Side-chain replacements in a minibinder against TenI

A lone tyrosine sits in a loop at the binding site on thiazole tautomerase TenI from Salipaludibacillus, among histidines, a methionine and many charged side chains. The binder facing it is an 81-residue minibinder that presents two helices. All structures and binding effects here are the product of computation, and none is measured.

Target sequence: MNNEIHVISNGKMPLTKFVEKATLIDSYVDYFHLREKATSAKDLSHCIDHMLQAGIQLDKIIVNDRVDVALTKQVKRVQLNYQSIDTAEVKRTFPTLHVGKSVHSLREAMKEEENGADSIMFGHIFASPSKRALLPRGLTSLQEITKEMTIPVIAIGGIRPDNVKKVFSMGAKGVAVMSGIWESDDPLSAVKDFSRRVPHASTH

Starting binder: NEALDIVIEERDFLYEVKEDLEIELEFRKRRGGGKDNEEIIEILIEEIEILEALIEFLEAIENFLLEMEREFEEEEEEEDQ

Predicted structure:
Amino acid sequence: MNNEIHVISNGKMPLTKFVEKATLIDSYVDYFHLREKATSAKDLSHCIDHMLQAGIQLDKIIVNDRVDVALTKQVKRVQLNYQSIDTAEVKRTFPTLHVGKSVHSLREAMKEEENGADSIMFGHIFASPSKRALLPRGLTSLQEITKEMTIPVIAIGGIRPDNVKKVFSMGAKGVAVMSGIWESDDPLSAVKDFSRRVPHASTH
Amino acid sequence: NEALDIVIEERDFLYEVKEDLEIELEFRKRRGGGKDNEEIIEILIEEIEILEALIEFLEAIENFLLEMEREFEEEEEEEDQ
């Protein structure tokens, strides 16, 4: 099975600019997460249309929180957070929808798997640059989680090309990155750096 | 457990605030600017450090509450024998 690179939008650019950058890096990315907290359902729907028109596959799109938009646009994957509708409720109502859930502990990961989550996003793995001297306790927790889980675990938080191999060595199925790609002067070069260091990365 | 739920909700809120500050920090680093921008960057770094410390504190409380719950359940099982 190929290890995954997920890229999460950061809400800091016009959606037309986001689609342009996403198209540039598409062949190195397994999933794009639309995390646009201030964006209307209408604008988010149009963003998905533009991504499809640009050649990004529908199966690579994940909608954060907005189950209504995902269903309307036939996106098969959503990512839920602590303010989202409960995992069990979404899976009961829409059993064919792929539901990822963001968590911060083993207990939460186990609870969400029991509630029907199809994947877990666990973070933060590494401390911010400002606390670089601290031991990365997130790696130990990640290893515990991946040992206990039967569903994929996607790791997030402080992940860079120079530490991404460690993340996969702990059993993660994928990594998620945000600012390291979108705020780079050269997003294509940035994603290639990740791709070269991800064991068994997909080449799209 | 209401105490555990409150701690987890506060922890999740702090993670969200930290993420927003990290996005703003990276945006400002890439855009550059004069001395005023550098002062804002320093403030953002300090705020992120404070949030990391608070999150670590809340996670320690969370772990303590979970361990107390586990110990209480084990004591009940032993008393039933």
């Amino acid at each position: 099975m190929n290890n995954e690179i997920h890229v999460i939008s950061n809400g800091k650019m016009p959606l037309t600019k986001f689609v342009e950058k996403a198209t540039l890096i598409d062949s190195y990315v397994d999933y794009f997460h639309l995390r646009e907290k201030a964006t209307s359902a209408k604008d988010l729907s149009h963003c998905i249309d533009h991504m499809l028109q640009a050649g990004i596959q529908l199966d690579k799109i994940i909608v954060n929180d907005r189950v209504d938009v995902a269903l309307t646009k036939q996106v098969k994957r959503v990512q839920l957070n602590y303010q989202s509708i409960d995992t069990a409720e979404v899976k009961r109502t829409f059993p064919t929808l792929h539901v990822g859930k963001s968590v911060h502990s083993l207990r939460e990961a186990m609870k969400e798997e029991e509630n029907g989550a199809d994947s877990i996003m666990f973070g933060h793995i590494f401390a911010s640059p400002s606390k670089r001297a601290l031991l990365p306790r997130g790696l130990t927790s990640l290893q515990e989680i991946t040992k206990e889980m039967t569903i994929p675990v996607i790791a997030i938080g402080g992940i860079r090309p120079d530490n991404v191999k460690k993340v996969f060595s702990m059993g993660a199925k994928g990594v998620a990155v945000m600012s390291g790609i979108w705020e780079s002067d050269d997003p294509l070069s940035a994603v290639k750096d990740f791709s070269r260091r991800v064991p068994h990365a997909s080449t799209h | 457990n209401e105490a555990l739920d409150i701690v987890i909700e506060e922890r999740d809120f702090l993670y969200e605030v930290k993420e927003d500050l990290e996005i703003e920090l990276e945006f400002r680093k890439r855009r550059g600017g004069g001395k005023d921008n550098e002062e804002i960057i320093e403030i953002l770094i300090e705020e992120i450090e404070i949030l990391e410390a608070l999150i670590e504190f809340l996670e320690a409380i969370e772990n303590f509450l979970l361990e107390m719950e586990r110990e209480f359940e084990e004591e009940e099982e032993e008393e039933d024998q």

Every replacement is made in the binder. Each step starts from the incumbent, the best design so far, and is compared with it.

Step 1 puts tryptophan in place of Phe27, which packs from the first helix against the target's Glu183. The predicted hold on the target loosens, and the starting design stays. The variant has no reliable pose; the larger ring may fit poorly in this arrangement.

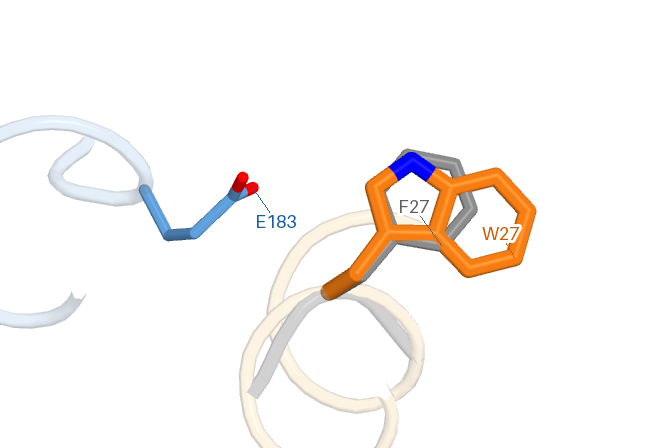
Tryptophan in place of Phe27, overlaid on the earlier pose by the target's Glu183, with the old side chain gray, the new one orange and target residues blue. Dashes in these pictures mark polar contacts in a single prediction; the text follows the consensus of the predictions, so the two can differ.

Step 2 tries isoleucine in place of Leu4, which grazes the target's Arg107. The binder appears to bind just as tightly in the model, so the incumbent stands. Isoleucine also only grazes Arg107, as might be expected of an isomer at the interface's edge.

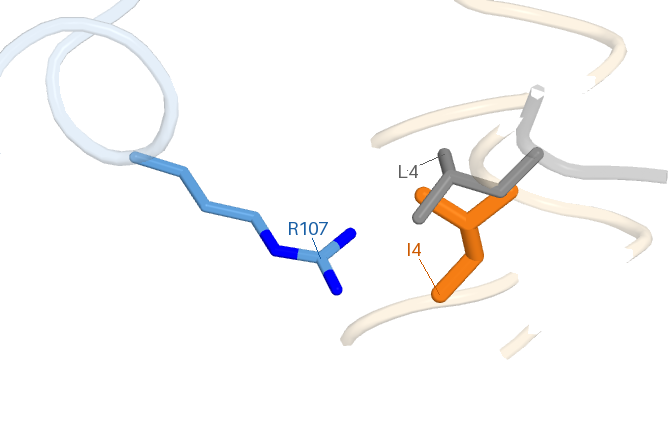
Isoleucine in place of Leu4, with the target's Arg107.

Step 3 puts glutamate in place of Asp20, a first-helix residue salt-bridged to the target's Lys37. Carrying it, the binder is predicted to bind worse than the incumbent, and it is set aside. No dependable pose emerges. Since the charge is preserved, side-chain length probably matters here.

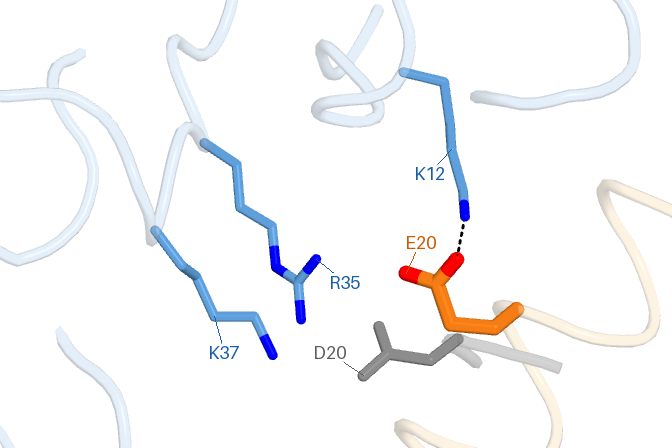
Glutamate in place of Asp20, with the target's Lys12, Arg35 and Lys37.

Step 4 tests lysine in place of Glu52, which reaches from the second helix to hydrogen-bond with the target's Ser128, backbone included. The variant is a drop, with weaker predicted binding. Its placement is uncertain, but lysine cannot accept hydrogen bonds as a carboxylate does, and it may be repelled by the target's nearby Lys131.

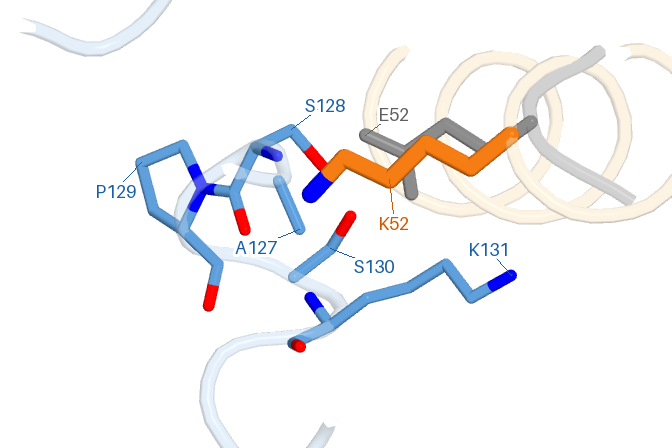
Lysine in place of Glu52, overlaid on the earlier pose by target residues Ala127 to Lys131.

Step 5 combines aspartate in place of Glu56 with glutamine in place of Glu62, both on the second helix. Glu56 pairs with the target's Lys131, while Glu62 lies near the like charge of the target's Glu108. The binder likely ranks below the incumbent in predicted binding, and neither is kept. The pose is unresolved. Aspartate may fall short of Lys131, though the two effects cannot be separated.

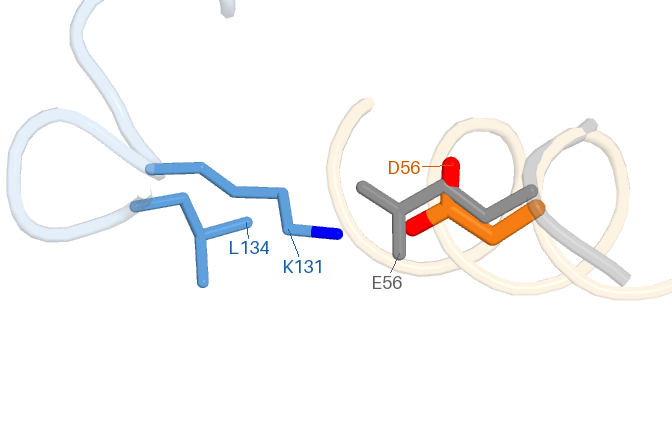
Aspartate in place of Glu56, overlaid on the earlier pose by the target's Lys131 and Leu134.

Step 6 brings tryptophan in place of Glu16 and serine in place of Leu66. Glu16, on the first helix, bonds to the target's Lys37 and Tyr82; Leu66, on the second, rests on the target's Arg107. The modelled hold loosens, and both are discarded. No trustworthy pose results, and losing either the charge pair or the nonpolar contact could be responsible.

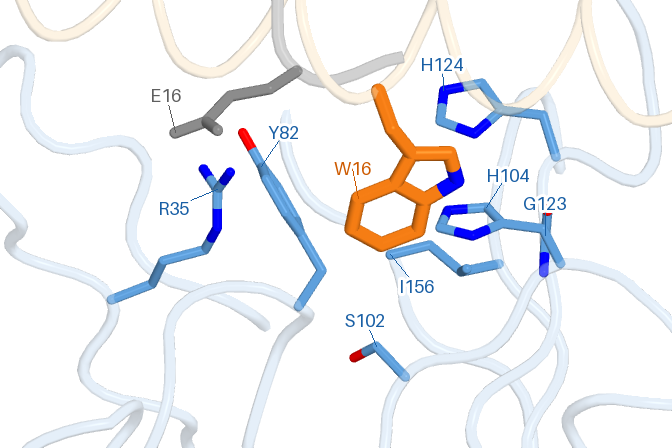
Tryptophan in place of Glu16, with target residues including Arg35, Tyr82, His104 and His124.

Step 7 puts lysine in place of Arg30, which lies against the target's Glu183 and hydrogen-bonds to its backbone. The binder appears to bind less tightly in the model, so arginine stays. The variant lacks a settled pose. Charge alone seems insufficient, perhaps because lysine has neither the reach nor the flat hydrogen-bonding group of arginine.

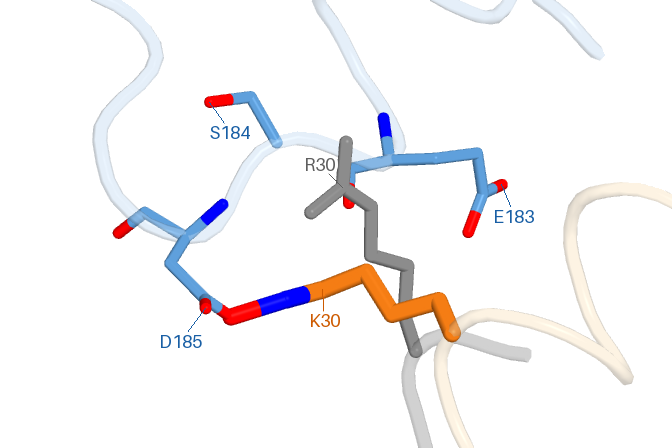
Lysine in place of Arg30, with the target's Glu183, Ser184 and Asp185.

Step 8 tries glycine in place of Asp12, a first-helix residue that touches the target's Tyr82, hydrogen-bonds to its His104 and sits near its Glu108. Carrying glycine, the binder is predicted to bind better and becomes the incumbent. Gly12 hardly meets Tyr82, but the binder's Ile8, Glu22 and Phe27 gain contacts with the target's Glu108, His124 and Lys12 respectively, while the binder's Glu52 leaves Ser128. Glycine usually destabilizes a helix, so relief from charge repulsion or crowding presumably outweighs that cost.

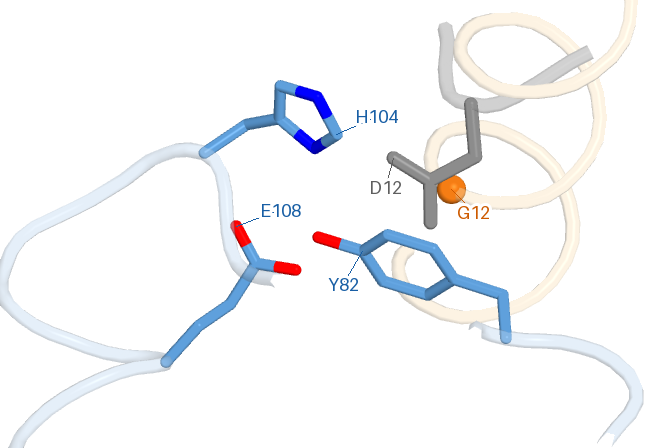
Glycine in place of Asp12, with the target's Tyr82, His104 and Glu108.

Step 9 returns to tryptophan in place of Phe27, which now touches the target's Lys12 as well as Glu183. The variant shows no predicted gain or loss, and phenylalanine stays. Tryptophan packs on Lys12 but not Glu183. Set beside step 1, this suggests that tolerance for the larger ring depends on the rest of the interface.

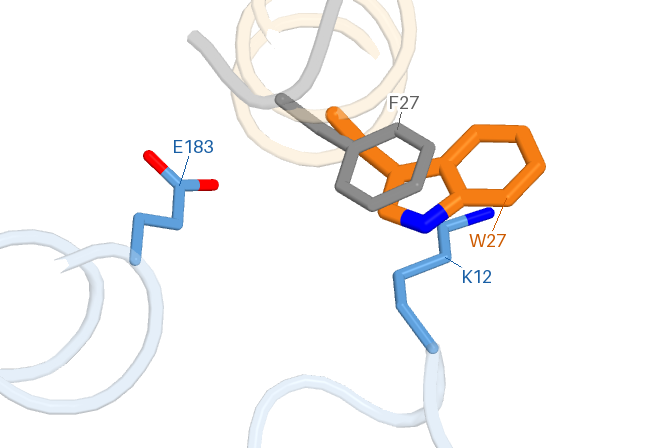
Tryptophan in place of Phe27, with the target's Lys12 and Glu183.

Step 10 pairs asparagine in place of Glu16 with tryptophan in place of Asp20. Here Glu16 lies against the target's Asn81 and Tyr82, and Asp20 bridges its Arg35 and Lys37. The binder likely ranks far below the incumbent in predicted binding, and the pair is dropped. No credible pose is found. Removing both acids beside a basic patch is a plausible cause, although their shares are unknown.

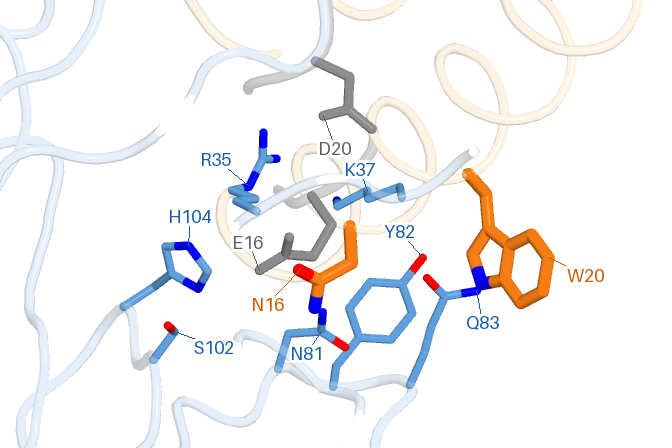
Asparagine in place of Glu16 and tryptophan in place of Asp20, with target residues including Arg35, Lys37, Asn81 and Tyr82.

Step 11 takes isoleucine in place of Leu4 and methionine in place of Glu19, both on the first helix. Leu4 now has no steady target contact, and Glu19 only brushes the target's Arg35 and His124. The predicted hold tightens, and both enter the incumbent. Ile4 skims the target's Arg107, Met19 packs on Arg35, and the binder's Ile23 picks up the target's Asn10. A flexible nonpolar chain may suit this spot better than an unpaired acid. The neutral step 2 also points toward methionine, but that comparison used an earlier design.

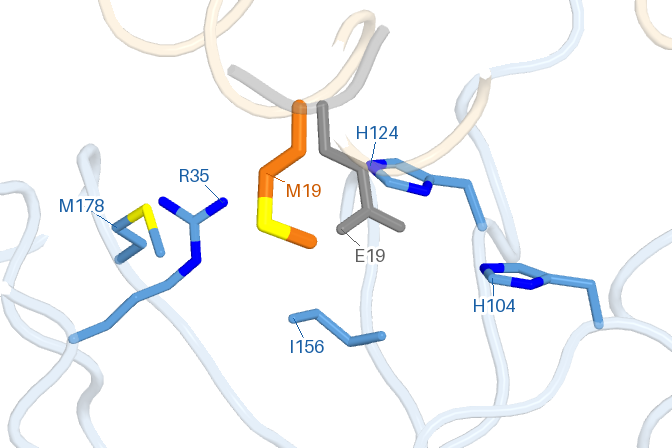
Methionine in place of Glu19, with the target's Arg35, His104, His124, Ile156 and Met178.

Step 12 puts lysine in place of Glu22, the first-helix residue hydrogen-bonded to the target's His124. The binder appears to bind far less tightly in the model, and lysine is rejected. With no firm pose to inspect, one inference is that a positive charge is unwelcome beside this histidine.

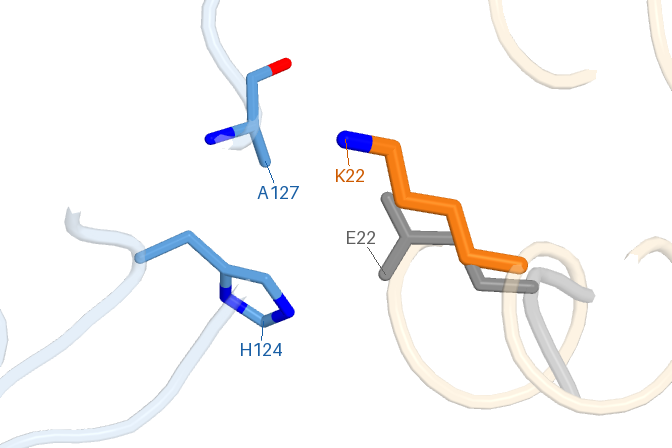
Lysine in place of Glu22, overlaid on the earlier pose by the target's His124 and Ala127.

Step 13 tests glutamine in place of Ile8 and serine in place of Asp20. Ile8 packs from the first helix on the target's Glu108, and Asp20 bridges its Arg35 and Lys37. Carrying both, the binder is predicted to bind far worse, and the incumbent stands. The pose is again uncertain. Losing Asp20 is suspect in light of step 3, but glutamine may contribute.

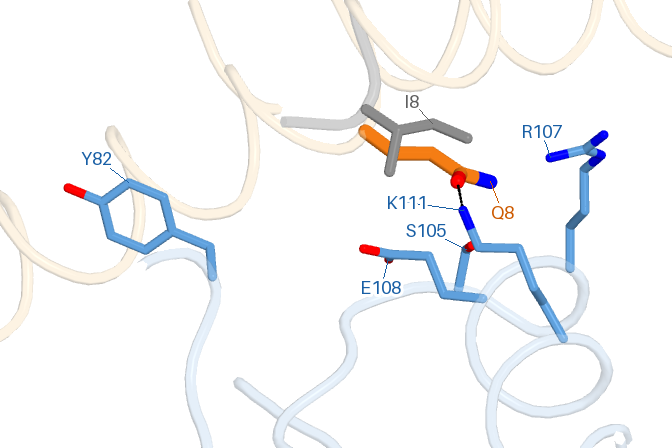
Glutamine in place of Ile8, with target residues including Arg107, Glu108 and Lys111.

Step 14 puts aspartate in place of Glu59, which forms a salt bridge from the second helix to the target's Arg137. The variant is a keeper, predicted to bind better, and is the new incumbent. Asp59 has no steady target contact, while the binder's Ile4, Arg11 and Tyr15 gain contacts with the target's Arg107, Ser105 and Gly123 respectively. The first helix may settle better, but the contacts do not explain why giving up this bridge helps.

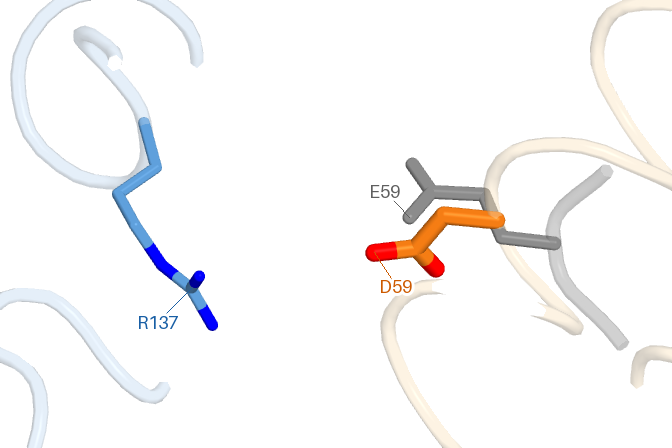
Aspartate in place of Glu59, with the target's Arg137.

Step 15 combines glutamine in place of Glu16 with methionine in place of Arg31. Glu16 now bridges the target's Arg35 and Lys37 and touches its Tyr82; Arg31 makes no lasting target contact. The binder likely ranks far below the incumbent in predicted binding, so neither is kept. Gln16 meets the target's Asn81 and Gln83 instead, without the salt bridges, and Met31 stays clear of the target. The lost charge at 16 is the likelier cause, though it is not tested alone.

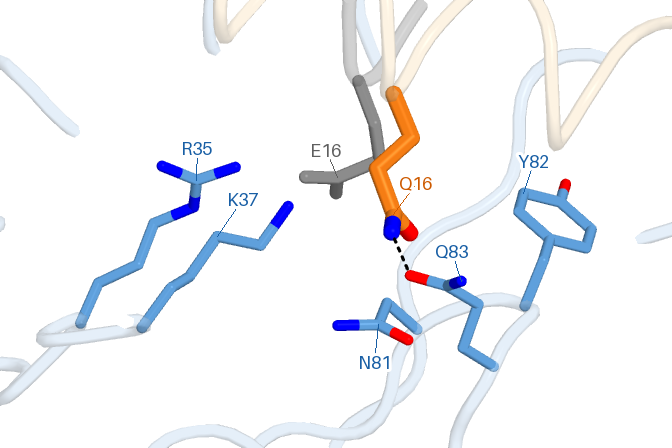
Glutamine in place of Glu16, with the target's Arg35, Lys37, Asn81, Tyr82 and Gln83.

Step 16 brings aspartate in place of Ile8 and tryptophan in place of Met19. Ile8 touches the target's Glu108, and Met19 its Arg35 and Met178. The modelled hold is essentially unchanged, and the incumbent remains. Asp8 pairs with the target's Arg107 but sits near the like charge of Glu108. Trp19 keeps methionine's contacts and also reaches the target's own Ile8 and Ile156, while the binder's Arg11 loses its bond to the target's Ser105. Gains and losses may cancel.

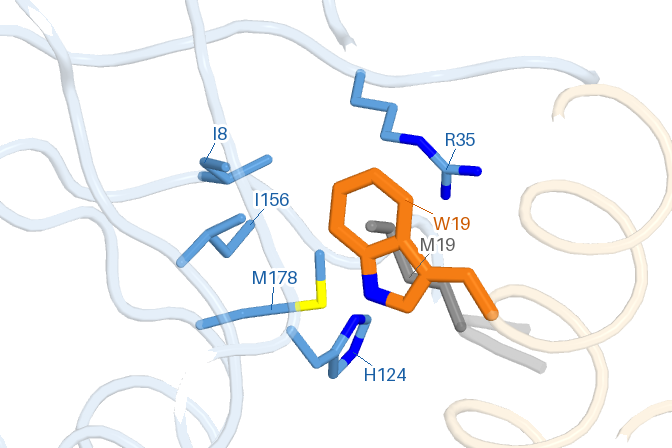
Tryptophan in place of Met19, with the target's Ile8, Arg35, His124, Ile156 and Met178.

Step 17 tries aspartate in place of Glu9 and tyrosine in place of Glu22, which by now only skim the target's Tyr82 and His124 respectively. The binder appears to bind just as tightly in the model, and neither is adopted. Asp9 remains marginal, and Tyr22 packs on the target's Ser128. An acid thus seems dispensable at 22, which suggests that the trouble in step 12 lies with lysine itself.

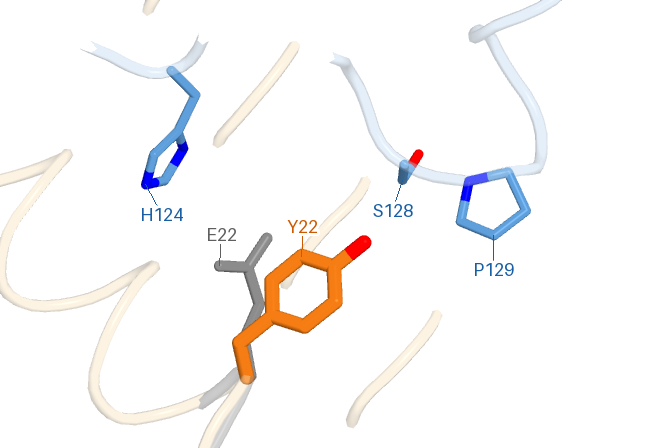
Tyrosine in place of Glu22, with the target's His124, Ser128 and Pro129.

Step 18 puts phenylalanine in place of Ile8, still resting on the target's Glu108. Carrying it, the binder is predicted to bind better and takes over as incumbent. Phe8 spreads across the target's Arg107, Glu108 and Lys111, although the binder's Ile4 loses its packing on Arg107. The ring probably covers the nonpolar stems of these helical side chains without adding a charge.

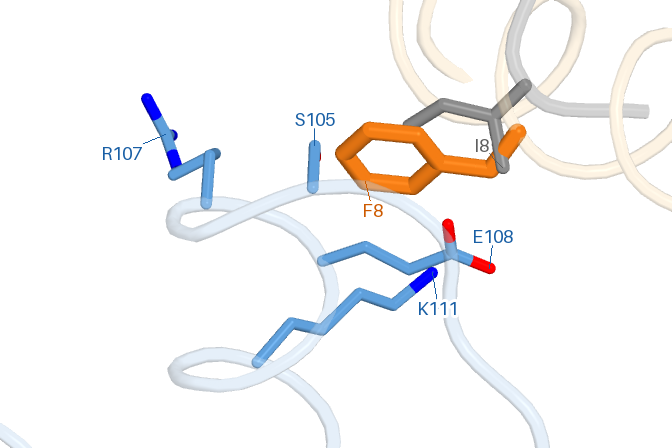
Phenylalanine in place of Ile8, with the target's Ser105, Arg107, Glu108 and Lys111.

That design is the best overall, with a confidently modelled interface and far better predicted binding than the start. It carries Ile4, Phe8, Gly12, Met19 and Asp59.

Final binder: NEAIDIVFEERGFLYEVKMDLEIELEFRKRRGGGKDNEEIIEILIEEIEILEALIEFLDAIENFLLEMEREFEEEEEEEDQ

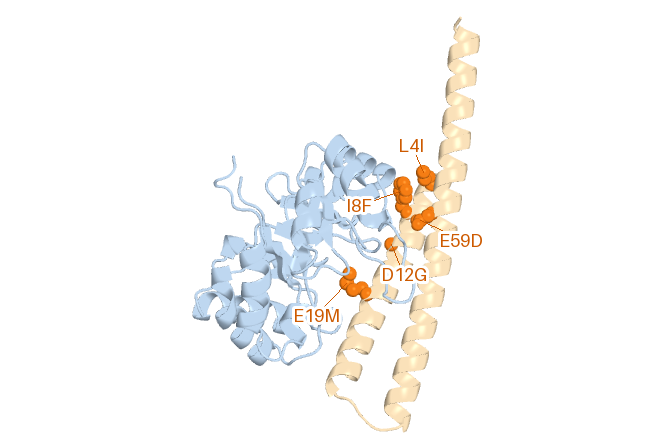
The final complex, with the target pale blue, the binder pale orange and side chains that differ from the start as orange spheres.

The predictions favor a binder whose first helix carries most of the interface. They favor acids at 16 and 20 against the target's Arg35 and Lys37, specifically aspartate at 20, though the evidence at 16 comes from paired replacements. They also favor an aromatic ring at 8 over the target's Arg107, Glu108 and Lys111, glycine rather than aspartate at 12, probably a nonpolar chain at 19 by the target's Arg35 and Met178, and arginine at 30 for the backbone of the target's Glu183. The binder's Arg11, Tyr15 and Ile23 add contacts along this face but are never varied.

On the second helix, the predictions favor aspartate at 59 and, tentatively, keeping Glu56 for the target's Lys131. They argue against lysine at 22, 30 or 52, against neutralizing the acids that face the basic patch, and against extra bulk at 27, which at best brings no gain.